Researcher: The target is a cyclic nucleotide-binding domain-containing protein from an unclassified Synechococcus.

Target sequence: MSQSTPELSTIAALSGSRPTRHVKAGDIIFQPGDHGDVLYGVVSGTIALTWGSELSETVGPGGCFGVGALVDPEHRRFGTATAISDAELLEMDRPEFLFAVQELPMFGLEMLHDLECRLQELKRSVAER

Starting minibinder: SKLEYYKKKELSIDDFEEAIDYAEYELKYGNGENIEEVAELILFAYESKEKLYIDIKFKKLNS

Here is the predicted structure of the unmutated complex.
Amino acid sequence: MSQSTPELSTIAALSGSRPTRHVKAGDIIFQPGDHGDVLYGVVSGTIALTWGSELSETVGPGGCFGVGALVDPEHRRFGTATAISDAELLEMDRPEFLFAVQELPMFGLEMLHDLECRLQELKRSVAER
Amino acid sequence: SKLEYYKKKELSIDDFEEAIDYAEYELKYGNGENIEEVAELILFAYESKEKLYIDIKFKKLNS
Repeated sequence: MSQSTPELSTIAALSGSRPTRHVKAGDIIFQPGDHGDVLYGVVSGTIALTWGSELSETVGPGGCFGVGALVDPEHRRFGTATAISDAELLEMDRPEFLFAVQELPMFGLEMLHDLECRLQELKRSVAER
Repeated sequence: SKLEYYKKKELSIDDFEEAIDYAEYELKYGNGENIEEVAELILFAYESKEKLYIDIKFKKLNS
């Protein structure tokens, strides 16, 4: 019996049945004002998200970004997504996302966990006032 | 529906936590009947969080 490895993310699992996109370190994936109709899942590598000069987050394997594009057909990106490293990305439009959650409910749970983590950070920021 | 309830309000941080708890419950223990609504709620919560996060951080930078 092999030693356990960290569980693969649902993004990794979904990437096995879908095309992926490769980007190089320094590539800009989107910028503020860009029209967008897909979310991105990180299969490998690291992406920086920035909003203005002071707000930044990083997204690594198993994480998602650009999710707001699936909510509003007239969505414009709020920030910049830049590859910090060479990266492999999974793209999903709205029908693909809805199907993925139905096919793999764990994907929905992983997204909710990420959302909860970001809300805890937001609560801490407000409390520091 | 839960989605409609949250769409008609200006969401607080507590509202987000409540919506997350509902969605987690349905994904873990539901029988699949509401999974499309849950997926929609996830999308709505992510968009709403991004807008709120930017607003709060922007106010903090300008204070």

Modeller: All structures and binding effects here are computed rather than measured, and they may be mistaken.

Researcher: The first design makes L43A and K49W in the binder's third helix. Leu43 rests against the target's Leu70 and Phe97, while Lys49 lies along its Leu115 and Arg118. What happens?

Modeller: The pair is predicted to improve binding and becomes the current lead. Ala43 only grazes the target, but Trp49 spreads across its Leu115, Arg118, Leu119 and Leu122. The ring probably covers this greasy helix face better while removing a positive charge beside Arg118, though neither swap can take sole credit.

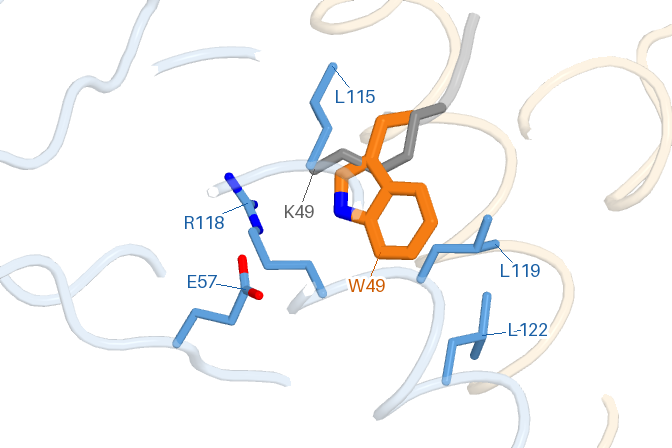
K49W beside target Glu57, Leu115, Arg118, Leu119 and Leu122, with the old side chain gray, the new one orange and target residues blue. These views use one predicted model apiece and draw its polar contacts as dashes; the description keeps to bonds found in a majority of the models.

Researcher: Next is E36K, in the same helix. The binder's Glu36 touches the target's Leu98.

Modeller: Predicted binding is about the same, so the current lead stays. Lys36 also touches Leu98, suggesting that the side chain's carbon stem serves with either charge.

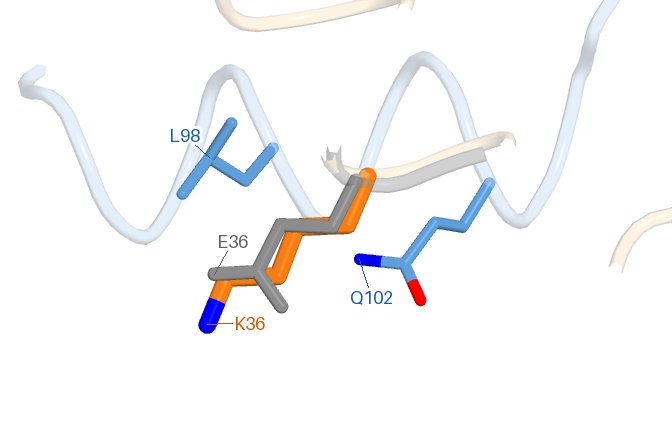
E36K with target Leu98 and Gln102.

Researcher: What about E24R in the binder's second helix, where Glu24 meets the target's Leu109?

Modeller: The calculation shows no real preference, and the swap is left out. Arg24 keeps that contact and forms a salt bridge with the target's Glu116. Water competes for exposed charges, which may explain why the bridge adds so little.

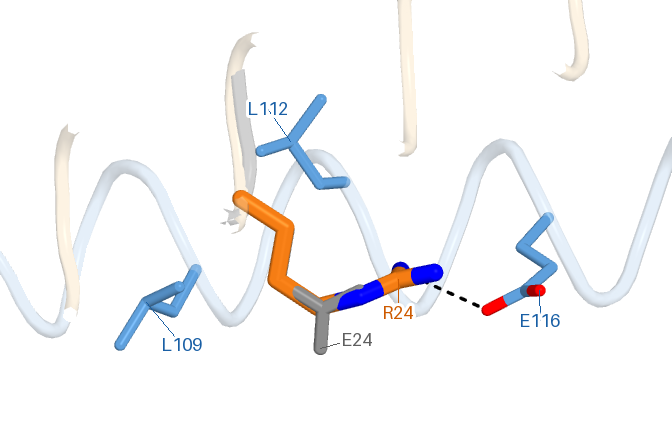
E24R with target Leu109, Leu112 and Glu116.

Researcher: And L61I? Leu61, near the binder's C-terminus, leans on the target's Leu55.

Modeller: Binding is expected to be essentially unchanged, so Leu61 remains. Ile61 touches the target's Glu54 instead, apparently an even trade at the edge of the interface.

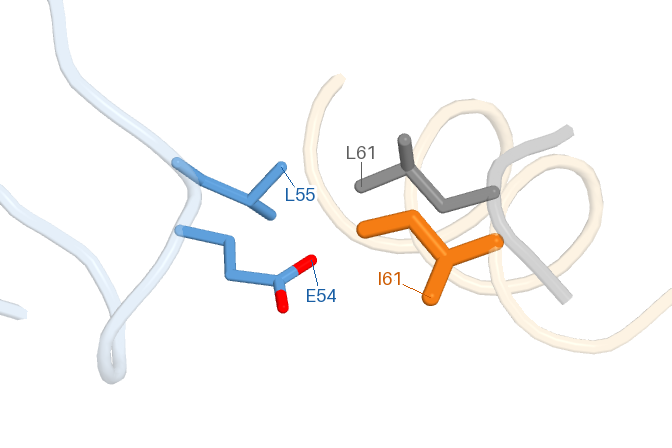
L61I with target Glu54 and Leu55.

Researcher: Now I20E with E50R. The binder's Ile20 sits against target Leu112 and Leu115, and its Glu50 against target Trp51.

Modeller: This design is expected to be a weaker binder and is set aside. Glu20 hydrogen-bonds to the backbone of the target's Glu116, but puts a charge among leucines and near that acid. Arg50 reaches the target's Leu49, forms a salt bridge with Glu57 and hydrogen-bonds to the Cys64 backbone, yet approaches the positive Arg118. Repulsion or charge burial at either position could outweigh the new bonds.

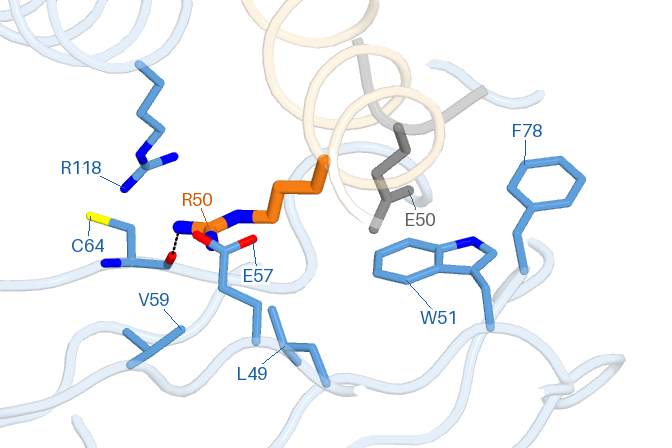
E50R with target Leu49, Trp51, Glu57, Cys64 and Arg118.

Researcher: Then A23L with E50P. Ala23, in the binder's second helix, faces the target's Leu112, and Glu50 again starts against target Trp51.

Modeller: The calculation favors this pair, and both swaps enter the current lead. The partners stay the same. Leu23 offers Leu112 more nonpolar surface, and Pro50 sets an uncharged ring against Trp51. Either could help, although proline usually strains a helix, and the contacts do not separate their effects.

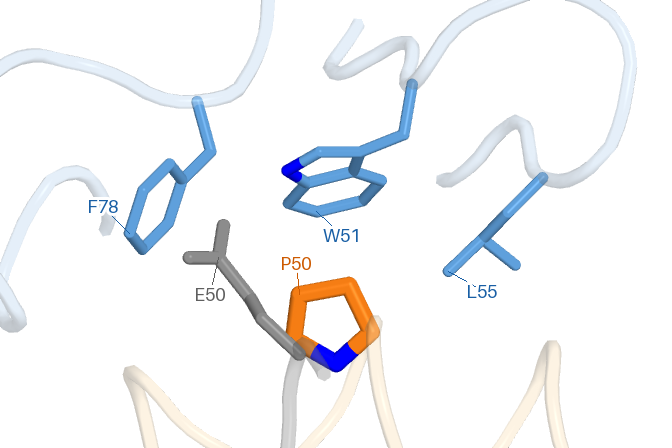
E50P with target Trp51, Leu55 and Phe78.

Researcher: How does I42M fare? Ile42, in the binder's third helix, nestles against the target's Met111 and Leu112.

Modeller: It is predicted to bind more weakly, so Ile42 stays. Met42 keeps both partners and adds the target's Gly108, while the binder's Leu27 loses target Pro105. The contacts give no clear explanation, though a longer, more flexible chain may fit less snugly.

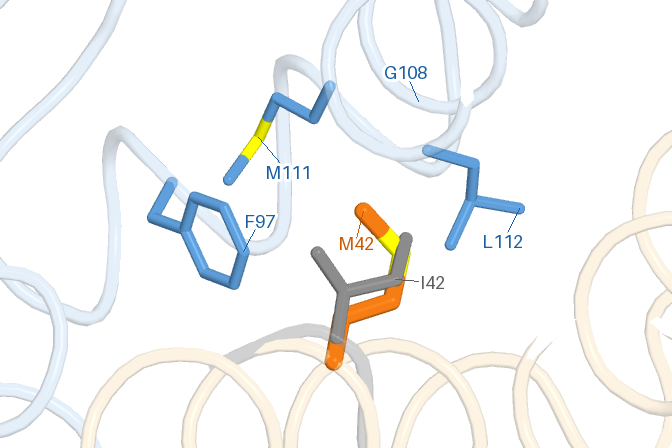
I42M with target Phe97, Gly108, Met111 and Leu112.

Researcher: Consider F44Y with W49Y. The binder's Phe44 touches target Val71. Its Trp49 now hydrogen-bonds to target Glu57 and covers Arg118, Leu119 and Leu122.

Modeller: The pair is strongly disfavored by the calculation and is dropped. No reliable bound arrangement emerges, so there are no new contacts to interpret. Each swap brings a hydroxyl toward a largely nonpolar surface, but this design cannot show which matters.

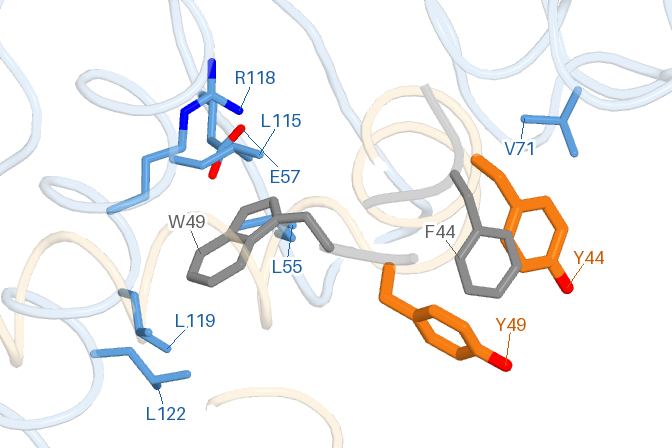
W49Y and F44Y laid onto the earlier design's pose, with target Glu57, Val71, Arg118, Leu119 and Leu122.

Researcher: What of A39R with Y46E? The binder's Ala39 is tucked against target Phe97, Leu98 and Val101. Its Tyr46 contacts target Val67, Met111 and Leu115, with hydrogen bonds to Asp114 and the Met111 backbone.

Modeller: These swaps are predicted to impair binding severely, and neither is kept. The binder cannot be placed with confidence. Both put charges into hydrophobic surroundings, and Glu46 would also replace a ring and hydrogen-bond donor with an acid near Asp114. Either might be enough.

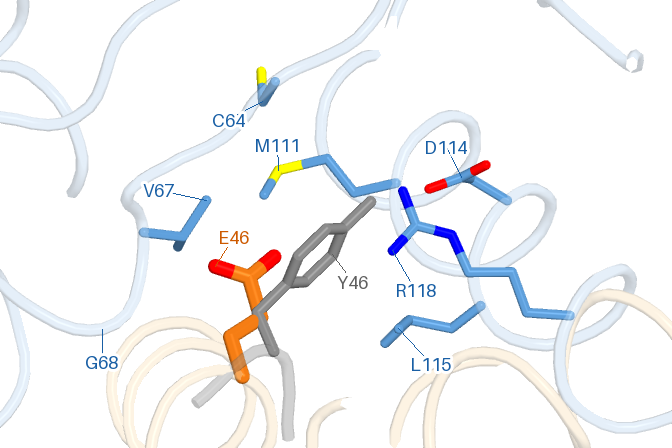
Y46E laid onto the earlier design's pose, with target Val67, Met111, Asp114 and Leu115.

Researcher: Next, E47Q alone. Glu47, in the binder's third helix, touches the target's Gly68 and Phe78.

Modeller: This design is predicted to bind more tightly and becomes the current lead. Gln47 lies against the target's Gly68, Val71 and Asp72, and hydrogen-bonds to Asp72. The likely reason is that a neutral amide can donate a hydrogen bond to an acid that would repel glutamate.

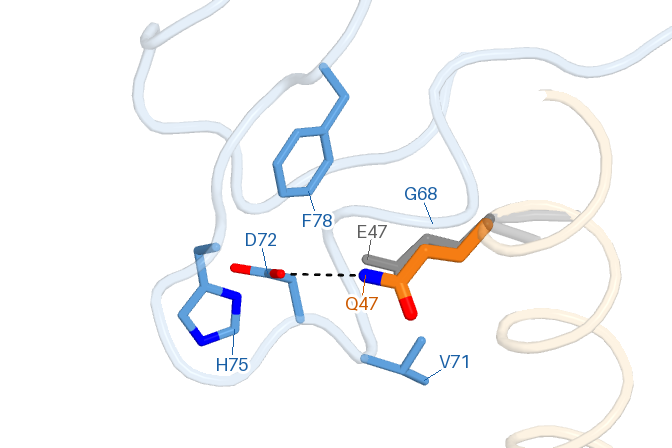
E47Q with target Gly68, Val71, Asp72 and Phe78.

Researcher: And W49Y by itself? The binder's Trp49 still bonds to target Glu57 and lies over Arg118, Leu119 and Leu122.

Modeller: It is expected to be a far weaker binder, again without a dependable bound structure, so Trp49 stays. This swap could therefore explain the earlier result with F44Y, whose own effect remains unknown. Tyrosine's different shape or its hydroxyl may suit the site poorly.

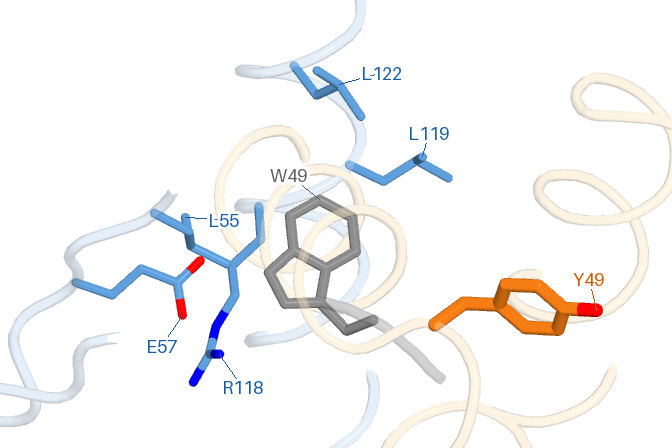
W49Y laid onto the earlier design's pose, with target Glu57, Arg118, Leu119 and Leu122.

Researcher: Now F16L with Y53D. Phe16, in the binder's second helix, contacts target Leu119, and Tyr53, in the third, spans target Leu55 and Leu122.

Modeller: The calculation disfavors the pair, leaving the current lead in place. Leu16 still reaches Leu119, but Asp53 only brushes the target's Trp51, Leu55 and Leu122. A short, charged side chain probably covers those leucines poorly, though the smaller residue at 16 may contribute.

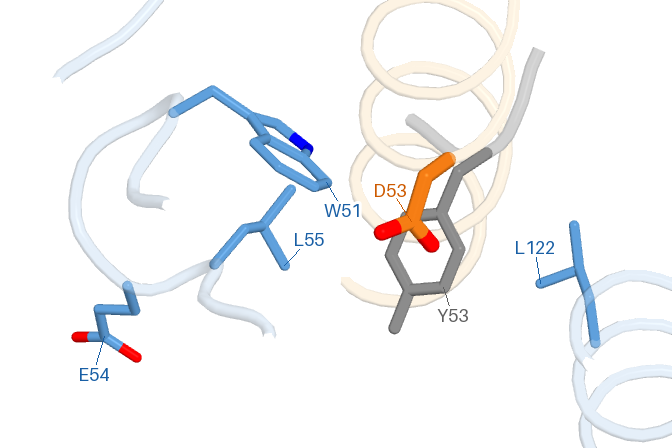
Y53D with target Trp51, Glu54, Leu55 and Leu122.

Researcher: What about E40T with L52H? The binder's Glu40 forms a salt bridge with target Arg94, and its Leu52 just skims target Leu119.

Modeller: Weaker binding is predicted, and both are discarded. Thr40 makes only glancing contact with the target's Val71, Arg94 and Leu98, and His52 has no lasting partner. The lost salt bridge is a plausible cause, but histidine might also disturb the binder's own packing.

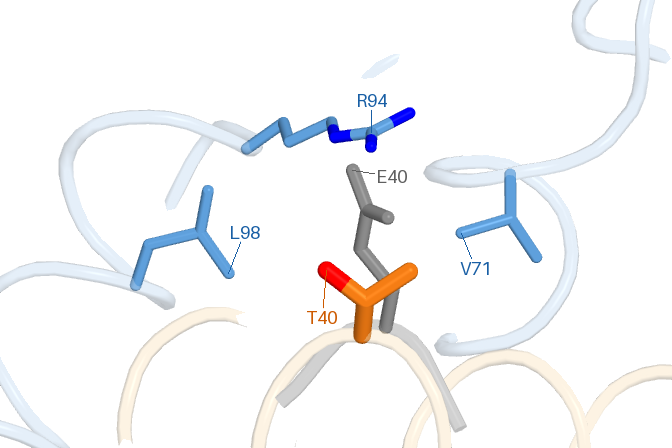
E40T with target Val71, Arg94 and Leu98.

Researcher: Back to the binder's Tyr53, against target Leu55 and Leu122. What does Y53I do?

Modeller: It leaves predicted binding about level and is not adopted. Ile53 holds both leucines, suggesting that a nonpolar side chain can serve here without an aromatic ring.

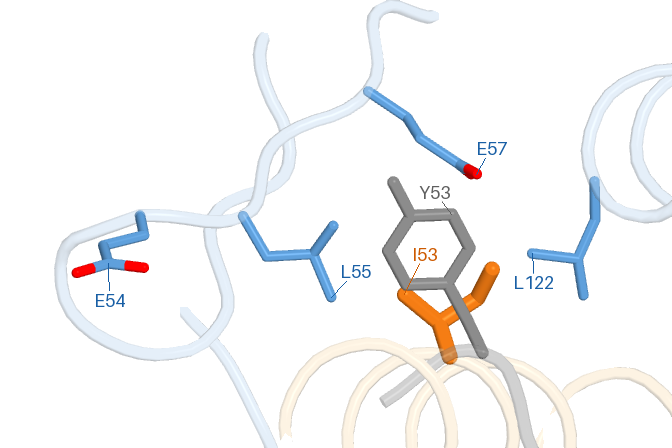
Y53I with target Glu54, Leu55, Glu57 and Leu122.

Researcher: And Y53F, starting from those same contacts?

Modeller: The calculation again finds little difference, so Tyr53 remains. Phe53 keeps the leucines and also touches the target's Trp51 and Glu57. The hydroxyl seems dispensable, and the extra contacts bring no evident gain.

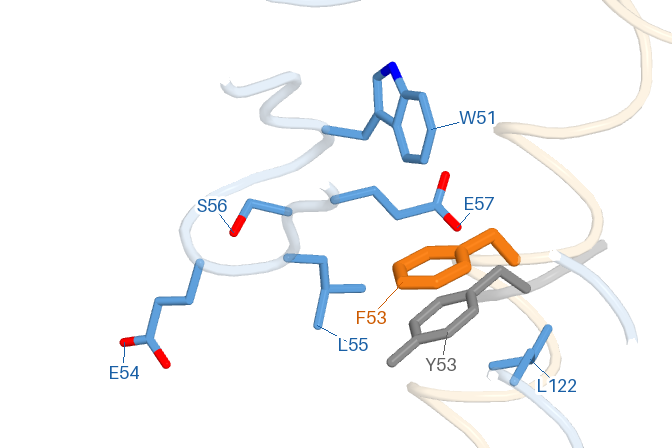
Y53F with target Trp51, Leu55, Glu57 and Leu122.

Researcher: Next come K28N and I54N. The binder's Lys28 touches target Leu109, and its Ile54 touches target Glu54.

Modeller: The design is expected to bind about as well as the current lead, which stays. Asn28 keeps Leu109, while Asn54 hydrogen-bonds to the backbone of the target's Trp51. Both positions appear peripheral enough to accept a small polar residue.

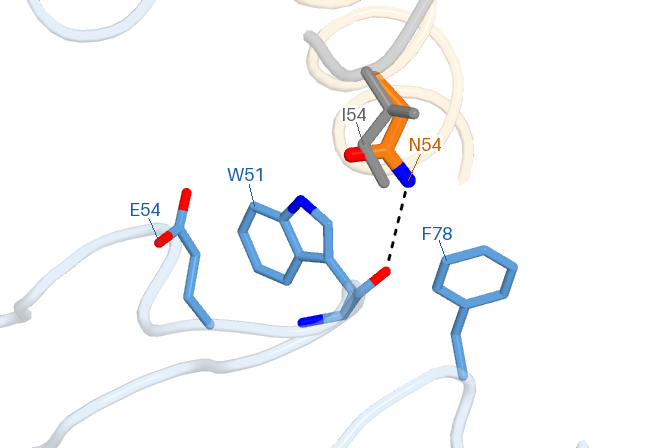
I54N with target Trp51, Glu54 and Phe78.

Researcher: How about E24K with W49F? The binder's Glu24 lies against target Leu109 and Leu112. Its Trp49 has the bond to target Glu57 and the contacts with Arg118, Leu119 and Leu122.

Modeller: Predicted binding hardly moves, and neither swap is carried forward. Lys24 keeps its leucines and pairs with the target's Glu116, much as arginine does. Phe49 loses the hydrogen bond but covers target Leu115, Arg118, Leu119 and Leu122. Unless Lys24 masks a loss, ring coverage seems more important than that bond, and tyrosine's difficulty probably lies in its hydroxyl.

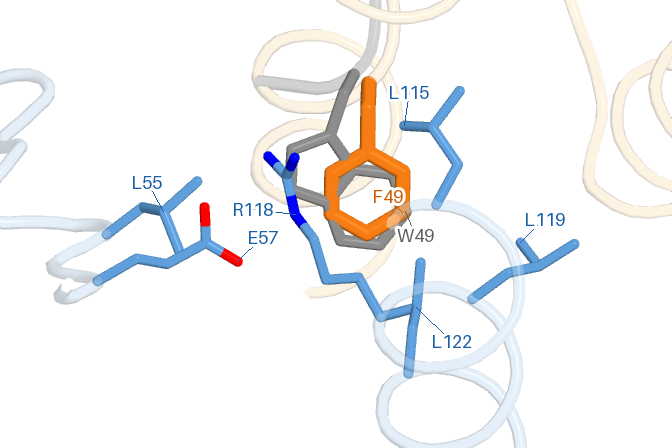
W49F with target Glu57, Leu115, Arg118, Leu119 and Leu122.

Researcher: Now L27A with L52I. Leu27, in the binder's second helix, fits against target Pro105, Gly108 and Leu109, while Leu52 grazes target Leu119.

Modeller: Together they are predicted to impair binding, so both leucines stay. Ala27 retains only Leu109, and Ile52 makes no consistent contact. Alanine likely leaves the hollow by Gly108 unfilled, although a cost at position 52 cannot be excluded.

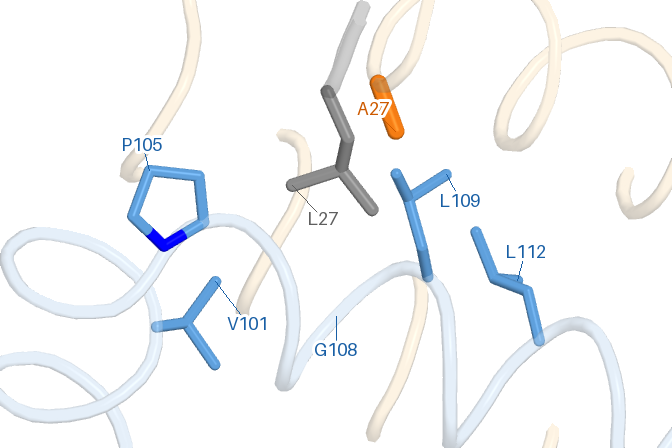
L27A with target Pro105, Gly108 and Leu109.

Researcher: And L27I with A39M? The binder's Leu27 has those same partners, and its Ala39 faces target Phe97, Leu98 and Val101.

Modeller: The calculation neither favors nor disfavors the pair, and the current lead stands. Ile27 preserves leucine's contacts, while Met39 keeps alanine's and extends to the target's Arg94. Position 39 evidently has room, so any harm from arginine there may owe more to charge than to size.

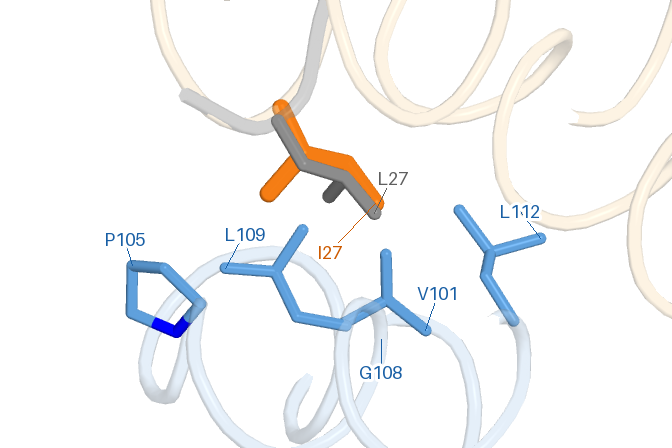
L27I with target Val101, Pro105, Gly108, Leu109 and Leu112.

Researcher: Which design is best overall?

Modeller: The one carrying A23L, L43A, E47Q, K49W and E50P. It is predicted to bind far more tightly than the starting design, with a confidently modelled interface.

Its sequence: SKLEYYKKKELSIDDFEEAIDYLEYELKYGNGENIEEVAELIAFAYQSWPKLYIDIKFKKLNS

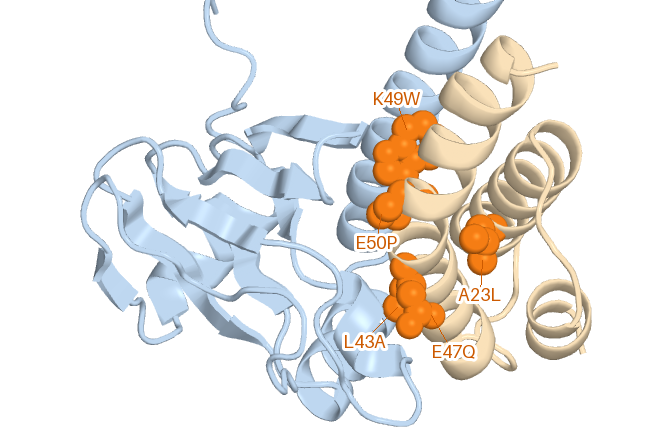
The whole final complex, with the target pale blue, the binder pale orange and side chains that differ from the start as orange spheres.

Researcher: So what does this target want from a binder?

Modeller: The predictions favor broad nonpolar coverage of the target's helices from Phe97 to Leu122. The binder's second helix supplies Phe16, Ile20, Leu23 and Leu27, with isoleucine also acceptable at 27. Its third supplies alanine or methionine at 39, Ile42, Tyr46, tryptophan or phenylalanine at 49, and tyrosine, phenylalanine or isoleucine at 53. Ala43 and Pro50 belong to favored pairs, without separate evidence for either.

Among polar contacts, the clearest predicted gain is neutral Gln47 bonding to the target's Asp72. The binder's Tyr46 bond to target Asp114 and its Glu40 bridge to target Arg94 also look worth keeping. Binder positions 24, 28, 36, 54 and 61 appear tolerant.

The calculations argue most directly against tyrosine at 49 and methionine at 42. Less certainly, because those swaps come in pairs, they discourage shrinking Leu27, replacing Leu52, placing arginine at 50, and putting charges against the hydrophobic surface at 20, 39, 46 or 53.